The target here is heat shock protein 70, a chaperone that uses ATP to help other proteins fold; the sequence may cover only one domain of it. The binder is a 67-residue miniprotein.

Target sequence: MTKTSKSPAIGIDLGTTYSCVGVFQHGKVEIIANDQGNRTTPSYVAFTDTERLVGDPAKNQAALNPSNTVFDAKRLIGRKFNDPTVQSDMKHWPFKVAQVDGRPKIKAEYKGEQRMFAPEEISSMVLTKMKETAEAYLGQSVREAVITVPAYFNDAQ

Starting binder sequence: GIYYIVRFEGEKVVVLGRIEVEFDDPNLTQEEVALKVEEKAVEFLKKIGYKEDEIPRFIAALRNPDQ

Co-folded model of the target and the binder:
């Protein structure tokens, strides 16, 4: 097996509002533009009656679909529903957050059905979009990534 | 800092592990911090079964997202 043909691992900065992906290529780090030409991608996921949108498409239709356009999911990861920060943030979001087993879940209508999503599920959809962005740039499959998580995940500091 | 190592498996994102690096010495340079993070990453990747020649591409990825 030759190791020189393996795809590179990518680096993803999973931001609360925007995410960024890069790859080490040509002796340096290359930040990859998405299919809209932007070097950052909104950390947004939207659910409609026909499809799921991620990134720029999700953010672009947010005004028309506010209750089913999810953002800031990173702020919920690893937190309890009764966390004062979670309760405060919920007052400002147009989407609904409910409690399941003491943990926050995001409610959205998708293809005519009410659905409940863990915050981690929302973030994984963003990560998959970032992977696809890198694959389009590289012209090959990407299988591994390193995700940088800011100190925000650490103890709500 | 906290760093997750993940694998994309079809439609899923699988967390292979988590690297948490804490620093007690406020005098460390940015380069010294980066080296410590990289050392932890190498140890973790070897532990979960990656070969020595597979590891450098992950190290490069650790340097990347904040550009």
């Amino acid at each position: 097996m030759t190791k020189t043909s393996k795809s590179p691992a990518i680096g993803i900065d999973l931001g609360t509002t925007y995410s960024c992906v890069g790859v080490f290529q040509h002796g340096k780090v290359e930040i990859i533009a998405n299919d809209q030409g932007n070097r950052t991608t909104p950390s947004y996921v939207a659910f409609t009656d026909t499809e799921r949108l991620v990134g720029d498409p999700a953010k672009n239709q947010a005004a028309l679909n506010p209750s089913n356009t999810v953002f800031d999911a990173k702020r919920l990861i690893g937190r309890k529903f009764n966390d004062p920060t979670v309760q405060s943030d919920m007052k400002h979001w147009p989407f609904k957050v409910a409690q399941v087993d003491g943990r926050p879940k995001i409610k959205a209508e998708y293809k005519g059905e009410q659905r409940m999503f863990a915050p981690e599920e929302i973030s994984s959809m963003v990560l998959t979009k970032m992977k696809e962005t890198a694959e389009a740039y590289l012209g090959q499959s990407v299988r591994e990534a390193v995700i940088t998580v800011p100190a925000y995940f650490n103890d709500a500091q | 800092g906290i760093y997750y190592i993940v694998r994309f498996e079809g439609e899923k994102v699988v967390v292979l592990g988590r690297i948490e690096v804490e620093f007690d010495d406020p005098n460390l340079t940015q380069e010294e911090v980066a080296l410590k993070v990289e050392e932890k990453a190498v140890e973790f990747l070897k532990k979960i079964g990656y070969k020595e020649d597979e590891i450098p591409r992950f190290i490069a990825a650790l340097r990347n997202p904040d550009q």

No laboratory binding data stand behind this account: every structure and every outcome was computed.

In the starting model, the binder laid its first strand along the target's strand from Glu144 to Thr148. Backbone hydrogen bonds tied binder residues Ile2, Tyr4, Val6 and Phe8 to target residues Val149, Ile147, Ala145 and Arg143. The binder's second helix crossed a neighboring, largely apolar surface, where Ala61 packed against Ala9, Ile10 and Val146 of the target, and Asn64 against Val29. At the polar edge, the binder's Arg57 formed a salt bridge with the target's Glu144, and Tyr50 hydrogen-bonded to the same residue. This design was the first reference.

The first candidate carried two helix 2 mutations, valine in place of Phe58 and tyrosine in place of Asn64. Looking at the pair, the predicted binding verdict was neutral, so the reference stayed. Phe58 had packed on the target's Ala9 and Glu144, while the smaller Val58 only grazed them. Tyr64 kept Asn64's contact with Val29 and added Phe24. A loss at one position may have offset a gain at the other.

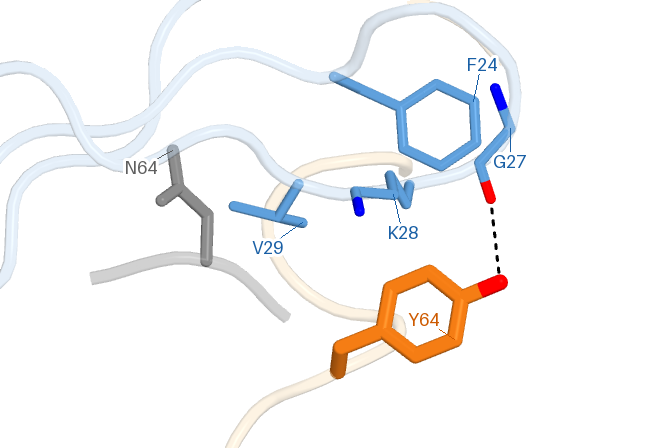
Tyrosine (orange) in place of Asn64 (gray), with target residues Phe24, Gly27, Lys28 and Val29 in blue. These views use one predicted model apiece and draw its polar contacts as dashes; a bond that most other predictions lack is treated as absent in the text.

Next came glutamate in place of Ile5, on the binder's first strand. For this mutation, predicted binding to the target was lower, and the reference stayed. Ile5 had lightly touched the target's Ala145 and Val146; Glu5 could not be placed reliably. A negative charge probably suits this apolar spot poorly.

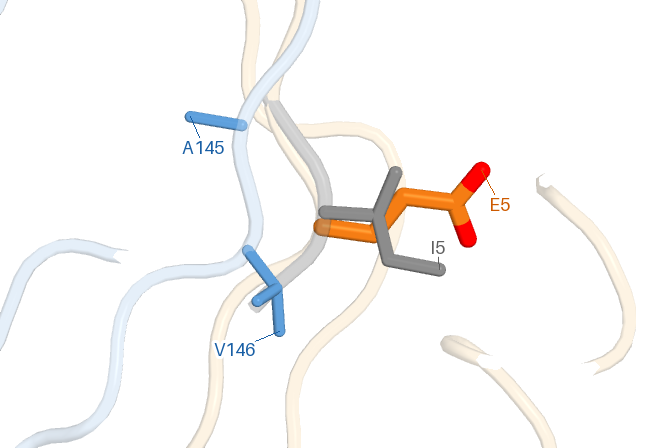
Glutamate in place of Ile5, with target residues Ala145 and Val146.

Another candidate combined arginine in place of Tyr50, in a loop, with histidine in place of Pro65, late in helix 2. The pair on the target was a probable impairment by prediction, and was not carried forward. Tyr50 had hydrogen-bonded to the target's Glu144, and Pro65 had brushed Thr148. Neither new side chain settled into a dependable position, so the model offers no clear reason.

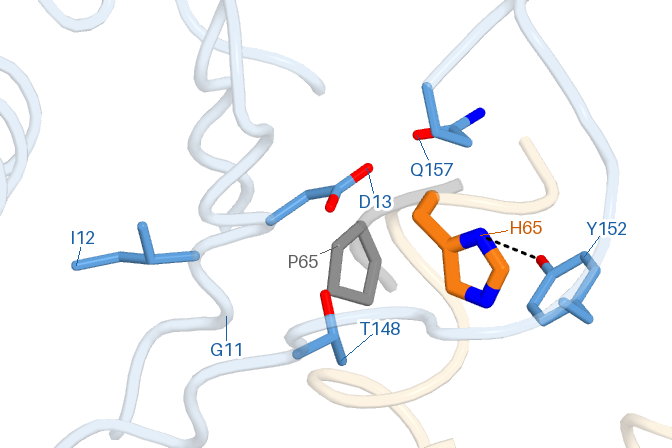
Histidine in place of Pro65, with target residues Gly11, Ile12, Asp13, Thr148, Tyr152 and Gln157.

The following candidate put phenylalanine in place of Asn64 and leucine in place of Pro65. Looking at the two together, the predicted binding verdict was strongly favorable, and this candidate became the reference. Asn64 had reached only Val29; Phe64 packed on Gly11, Val21, Gly22 and Val29 of the target. Leu65 replaced Pro65's light touch on Thr148 with packing on Gly11, Ile12, Asp13, Val146 and Thr148. Two larger apolar side chains likely suited this mostly apolar surface, though the pair cannot show how much each contributed.

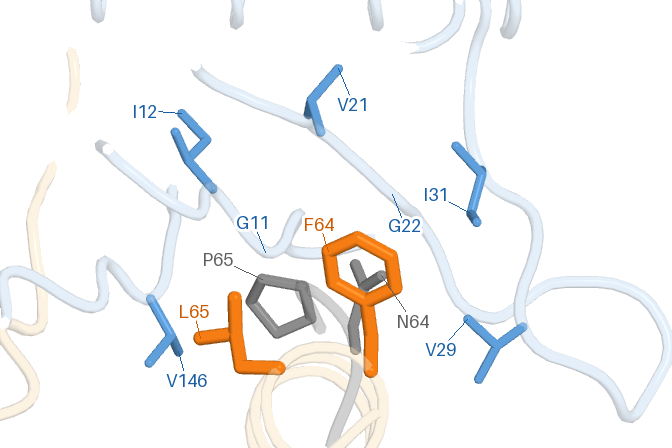
Phenylalanine in place of Asn64 and leucine in place of Pro65, with target residues Gly11, Ile12, Val21, Gly22, Val29, Ile31 and Val146.

Proline in place of Ile2, near the start of the binder, was tried alone. For this mutation, predicted binding to the target was higher, and it was carried forward. Ile2 had by then made only light contact with the target's Ile147, Thr148 and Val149, whereas Pro2 was modelled with a backbone hydrogen bond to Val149. That bond may have helped.

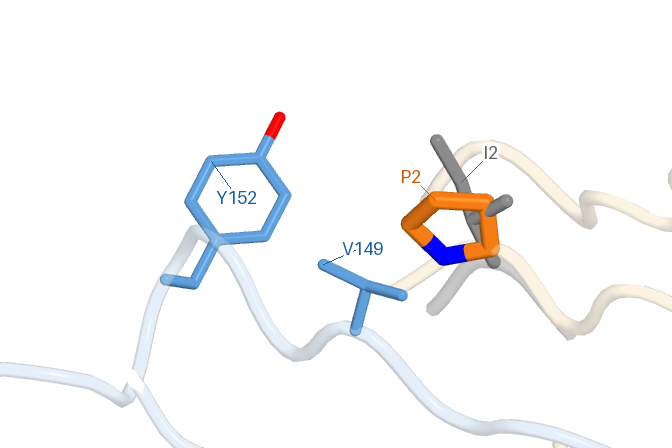
Proline in place of Ile2, with target residues Val149 and Tyr152.

A further candidate had threonine in place of Val37, in helix 1, and leucine in place of Asp66, in helix 2. The pair on the target was a probable improvement by prediction, and it became the reference. Yet none of the four side chains, old or new, held a steady contact with the target. Small shifts appeared elsewhere, including new packing of the binder's Arg63 on Phe24, but they do not clearly explain the gain.

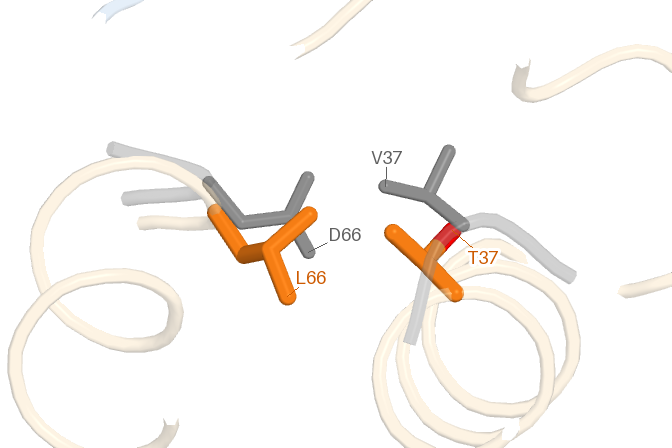
Threonine in place of Val37 and leucine in place of Asp66, with no target residue close enough to be drawn.

Serine in place of Glu11, in a loop, was then paired with tyrosine in place of Ala61, in helix 2. Looking at this pair, the predicted binding verdict was strongly unfavorable, and the reference stayed. Position 11 grazed the target's Thr128 before and after. Tyr61 gained contacts, adding Gly11, Val23, Phe24 and Val29 to Ala61's partners, plus side-chain hydrogen bonds to the backbone of Ala9 and Phe24. Meanwhile the binder's Tyr3 and Ile5 lost their packing on Val146. The bulkier residue may have disturbed the fit around it.

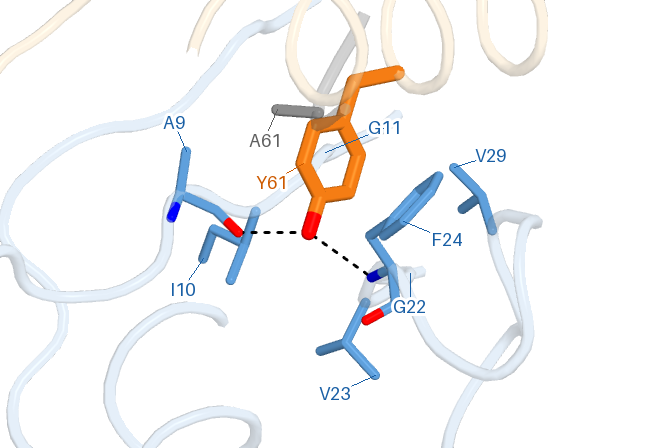
Tyrosine in place of Ala61, with target residues Ala9, Ile10, Gly11, Gly22, Val23, Phe24 and Val29.

Position 64 was revisited alone, with arginine in place of Phe64. For this mutation, predicted binding to the target was far lower, and it was dropped. Phe64 had packed on Gly11, Val21, Gly22, Val23, Val29 and Ile31 of the target; Arg64 kept only Val29 and Ile31. A charged side chain is probably a poor substitute for an aromatic one on this apolar surface.

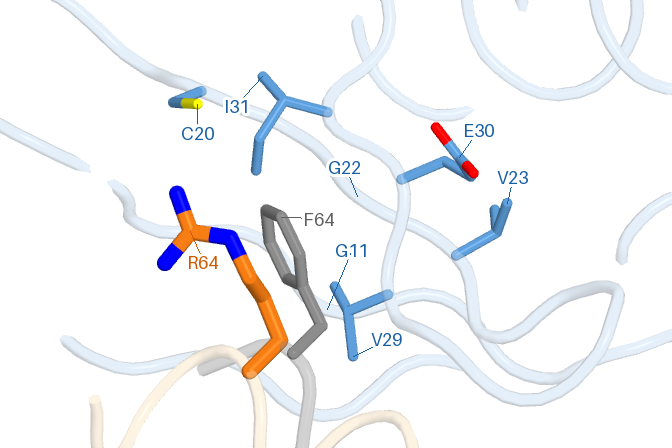
Arginine in place of Phe64, with target residues Gly11, Cys20, Gly22, Val23, Val29, Glu30 and Ile31.

The next pair was serine in place of Phe8, on the first strand, and tyrosine in place of Phe64. Together on the target they were a probable impairment by prediction, and a large one, so the reference stayed. Ser8 kept the backbone hydrogen bond with Arg143 but lost Phe8's packing on Leu127, Lys131, Glu144 and Ala145. Tyr64 retained most of Phe64's contacts, missing only Val23. The lost packing at position 8 is a plausible cause, but the mutations were not separated.

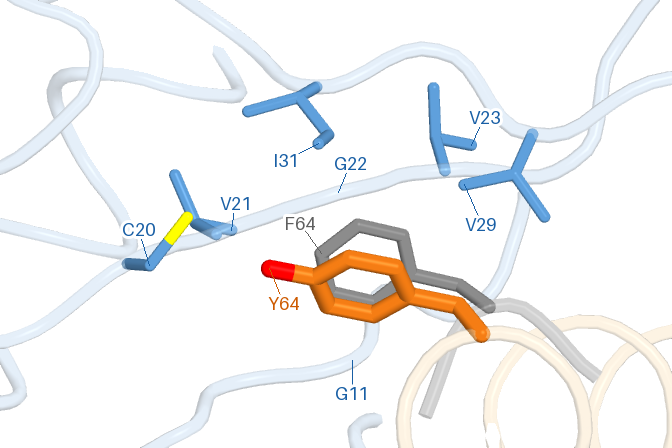
Tyrosine in place of Phe64, with target residues Gly11, Cys20, Val21, Gly22, Val23, Val29 and Ile31.

Tryptophan in place of Pro2 came with phenylalanine in place of Arg63, in helix 2. Looking at both, the predicted binding verdict was unfavorable, and neither was kept. Trp2 still touched Ile147, Thr148 and Val149 lightly and extended to Pro150, Ala151 and Asn154. Phe63 lost Arg63's packing on the target's Phe24. Trp2's wider but loose contact evidently did not make up the difference.

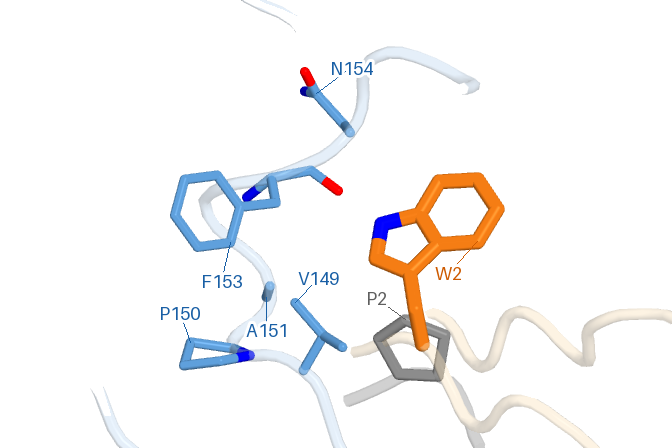
Tryptophan in place of Pro2, with target residues Val149, Pro150, Ala151, Phe153 and Asn154.

Another helix 2 pair put lysine in place of Arg57 and asparagine in place of Phe64. For this pair, predicted binding to the target was lower, and the reference stayed. Lys57 preserved the salt bridge with Glu144 and gained hydrogen bonds to Ser5 and to the backbone of Ser7. Asn64 kept only Val29 of Phe64's contacts. The small polar residue at 64 is the likelier weakness, though the test was not isolated.

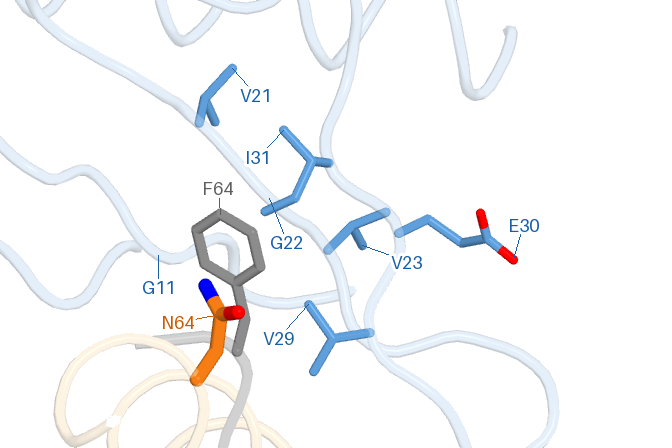
Asparagine in place of Phe64, with target residues Gly11, Val21, Gly22, Val23, Val29, Glu30 and Ile31.

Leucine in place of Phe58 was next combined with alanine in place of Leu65. The pair on the target was a probable impairment by prediction, and was left behind. Leu58 packed on Ala9 and Glu144, so little was lost there. Ala65 held only Thr148, giving up Gly11, Ile12, Asp13, Val146 and Ile147. Alanine is probably too short to fill Leu65's place.

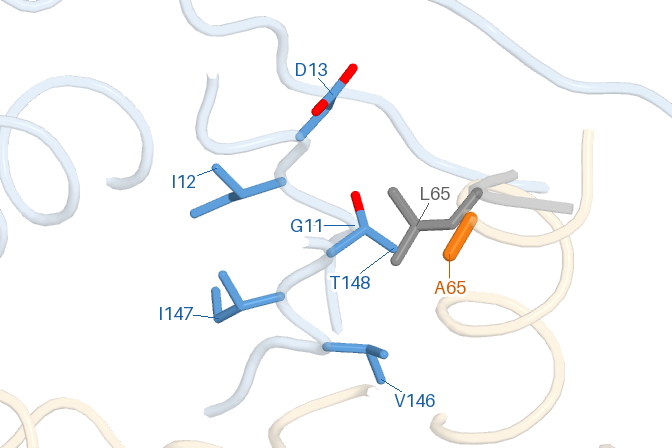
Alanine in place of Leu65, with target residues Gly11, Ile12, Asp13, Val146, Ile147 and Thr148.

Glutamine in place of Glu20, in a loop, accompanied valine in place of Phe44, in helix 1. Looking at these two, the predicted binding verdict was favorable, and this candidate became the reference. Neither position touched the target before or after. Tyr4 gained packing on Ile147, while Tyr3 and Ile5 lost theirs on Val146. The contacts leave the improvement unexplained.

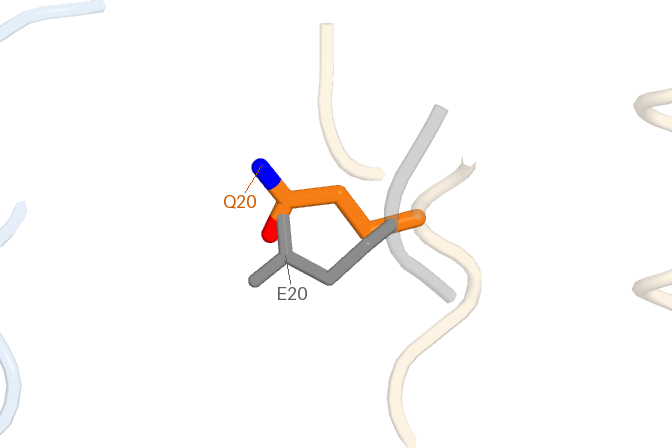
Glutamine in place of Glu20, with no target residue close enough to be drawn.

Arginine in place of Glu11 was tried with aspartate in place of Glu54, in helix 2. For this pair, predicted binding to the target was steady, and the reference stayed. Arg11 lost the faint contact with Thr128, while Asp54 formed a new salt bridge with the target's Lys6. That added charge pairing brought no net predicted gain.

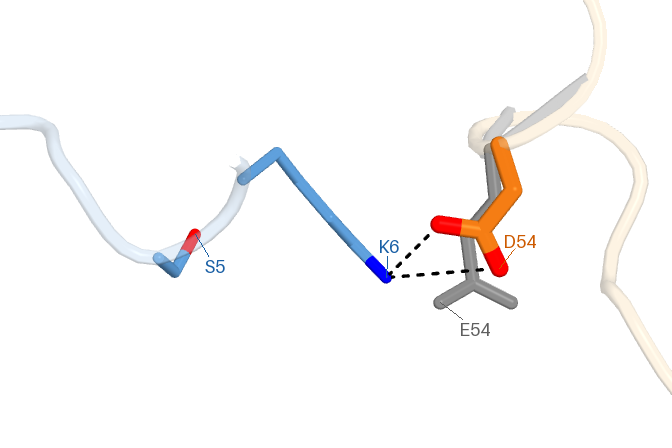
Aspartate in place of Glu54, with target residues Ser5 and Lys6.

Two helix 1 mutations followed: lysine in place of Gln30 and glutamate in place of Lys47. The pair on the target was a probable wash by prediction, and was not carried forward. Neither position had a steady target contact before or after, which fits the flat result.

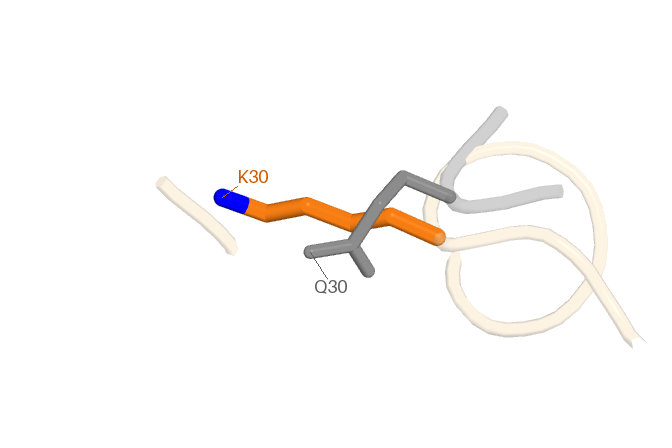
Lysine in place of Gln30, with no target residue close enough to be drawn.

Isoleucine in place of Phe58 was tested alone. Looking at this mutation, the predicted binding verdict was neutral, and the reference stayed. Ile58 kept Phe58's packing on Glu144 but lost Ala9. Another apolar side chain apparently served about as well here.

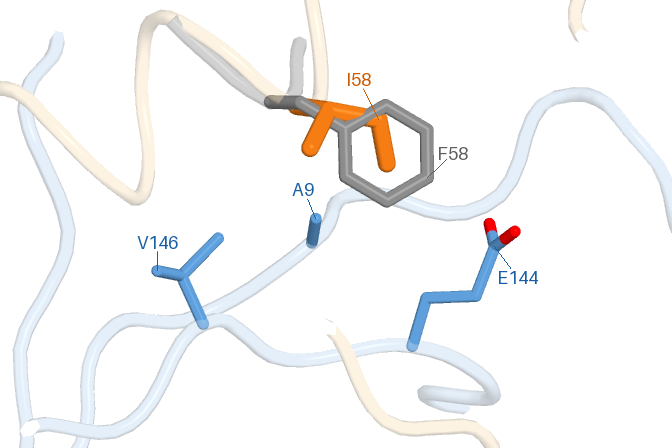
Isoleucine in place of Phe58, with target residues Ala9, Glu144 and Val146.

One more candidate carried arginine in place of Phe58 and asparagine in place of Leu65. For this pair, predicted binding to the target was far lower, and it was rejected. Arg58 formed a salt bridge with Glu144, but Arg57 lost its own. Asn65 hydrogen-bonded to Thr148 and to the backbone of Ile12, yet kept packing only on Val146. Those polar contacts probably did not repay the lost apolar packing.

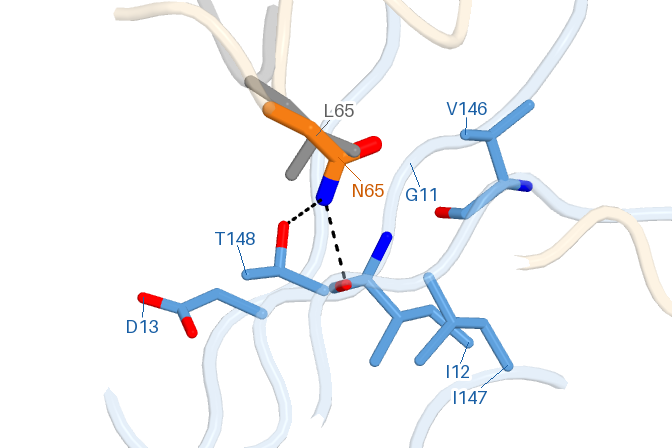
Asparagine in place of Leu65, with target residues Gly11, Ile12, Asp13, Val146, Ile147 and Thr148.

That was the last trial. The best design overall was the reference carrying Pro2, Gln20, Thr37, Val44, Phe64, Leu65 and Leu66, predicted to bind far better than the start.

Final binder sequence: GPYYIVRFEGEKVVVLGRIQVEFDDPNLTQEEVALKTEEKAVEVLKKIGYKEDEIPRFIAALRFLLQ

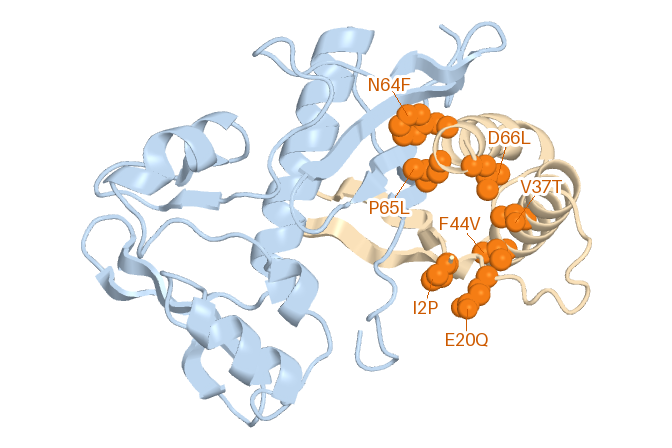
The whole final complex, with the target in pale blue, the binder in pale orange and the side chains that differ from the start as orange spheres.

What the predictions favor on this target is a strand paired with residues 143 to 149 and an apolar helix face beside it. Position 64 wants a large apolar aromatic: phenylalanine packs across Gly11, Val21, Gly22, Val29 and Ile31, and arginine, tested alone, was far worse. Position 65 favors leucine; alanine and asparagine each appeared in weaker pairs. Position 58 is more forgiving among apolar residues, since isoleucine alone changed little.

On the strand, keep charge away from position 5, where glutamate alone was harmful, and keep Phe8's packing on Leu127 and Lys131 unless a cleaner test says otherwise. Proline was better than isoleucine at position 2. Near Glu144, a positive residue at 57 makes sense, as both arginine and lysine formed the salt bridge. Be wary of bulk at position 61, where tyrosine arrived in a much weaker pair despite its extra contacts. Finally, the gains from the pairs at 37 and 66 and at 20 and 44 came without direct contacts, so they are results to note, not rules to copy.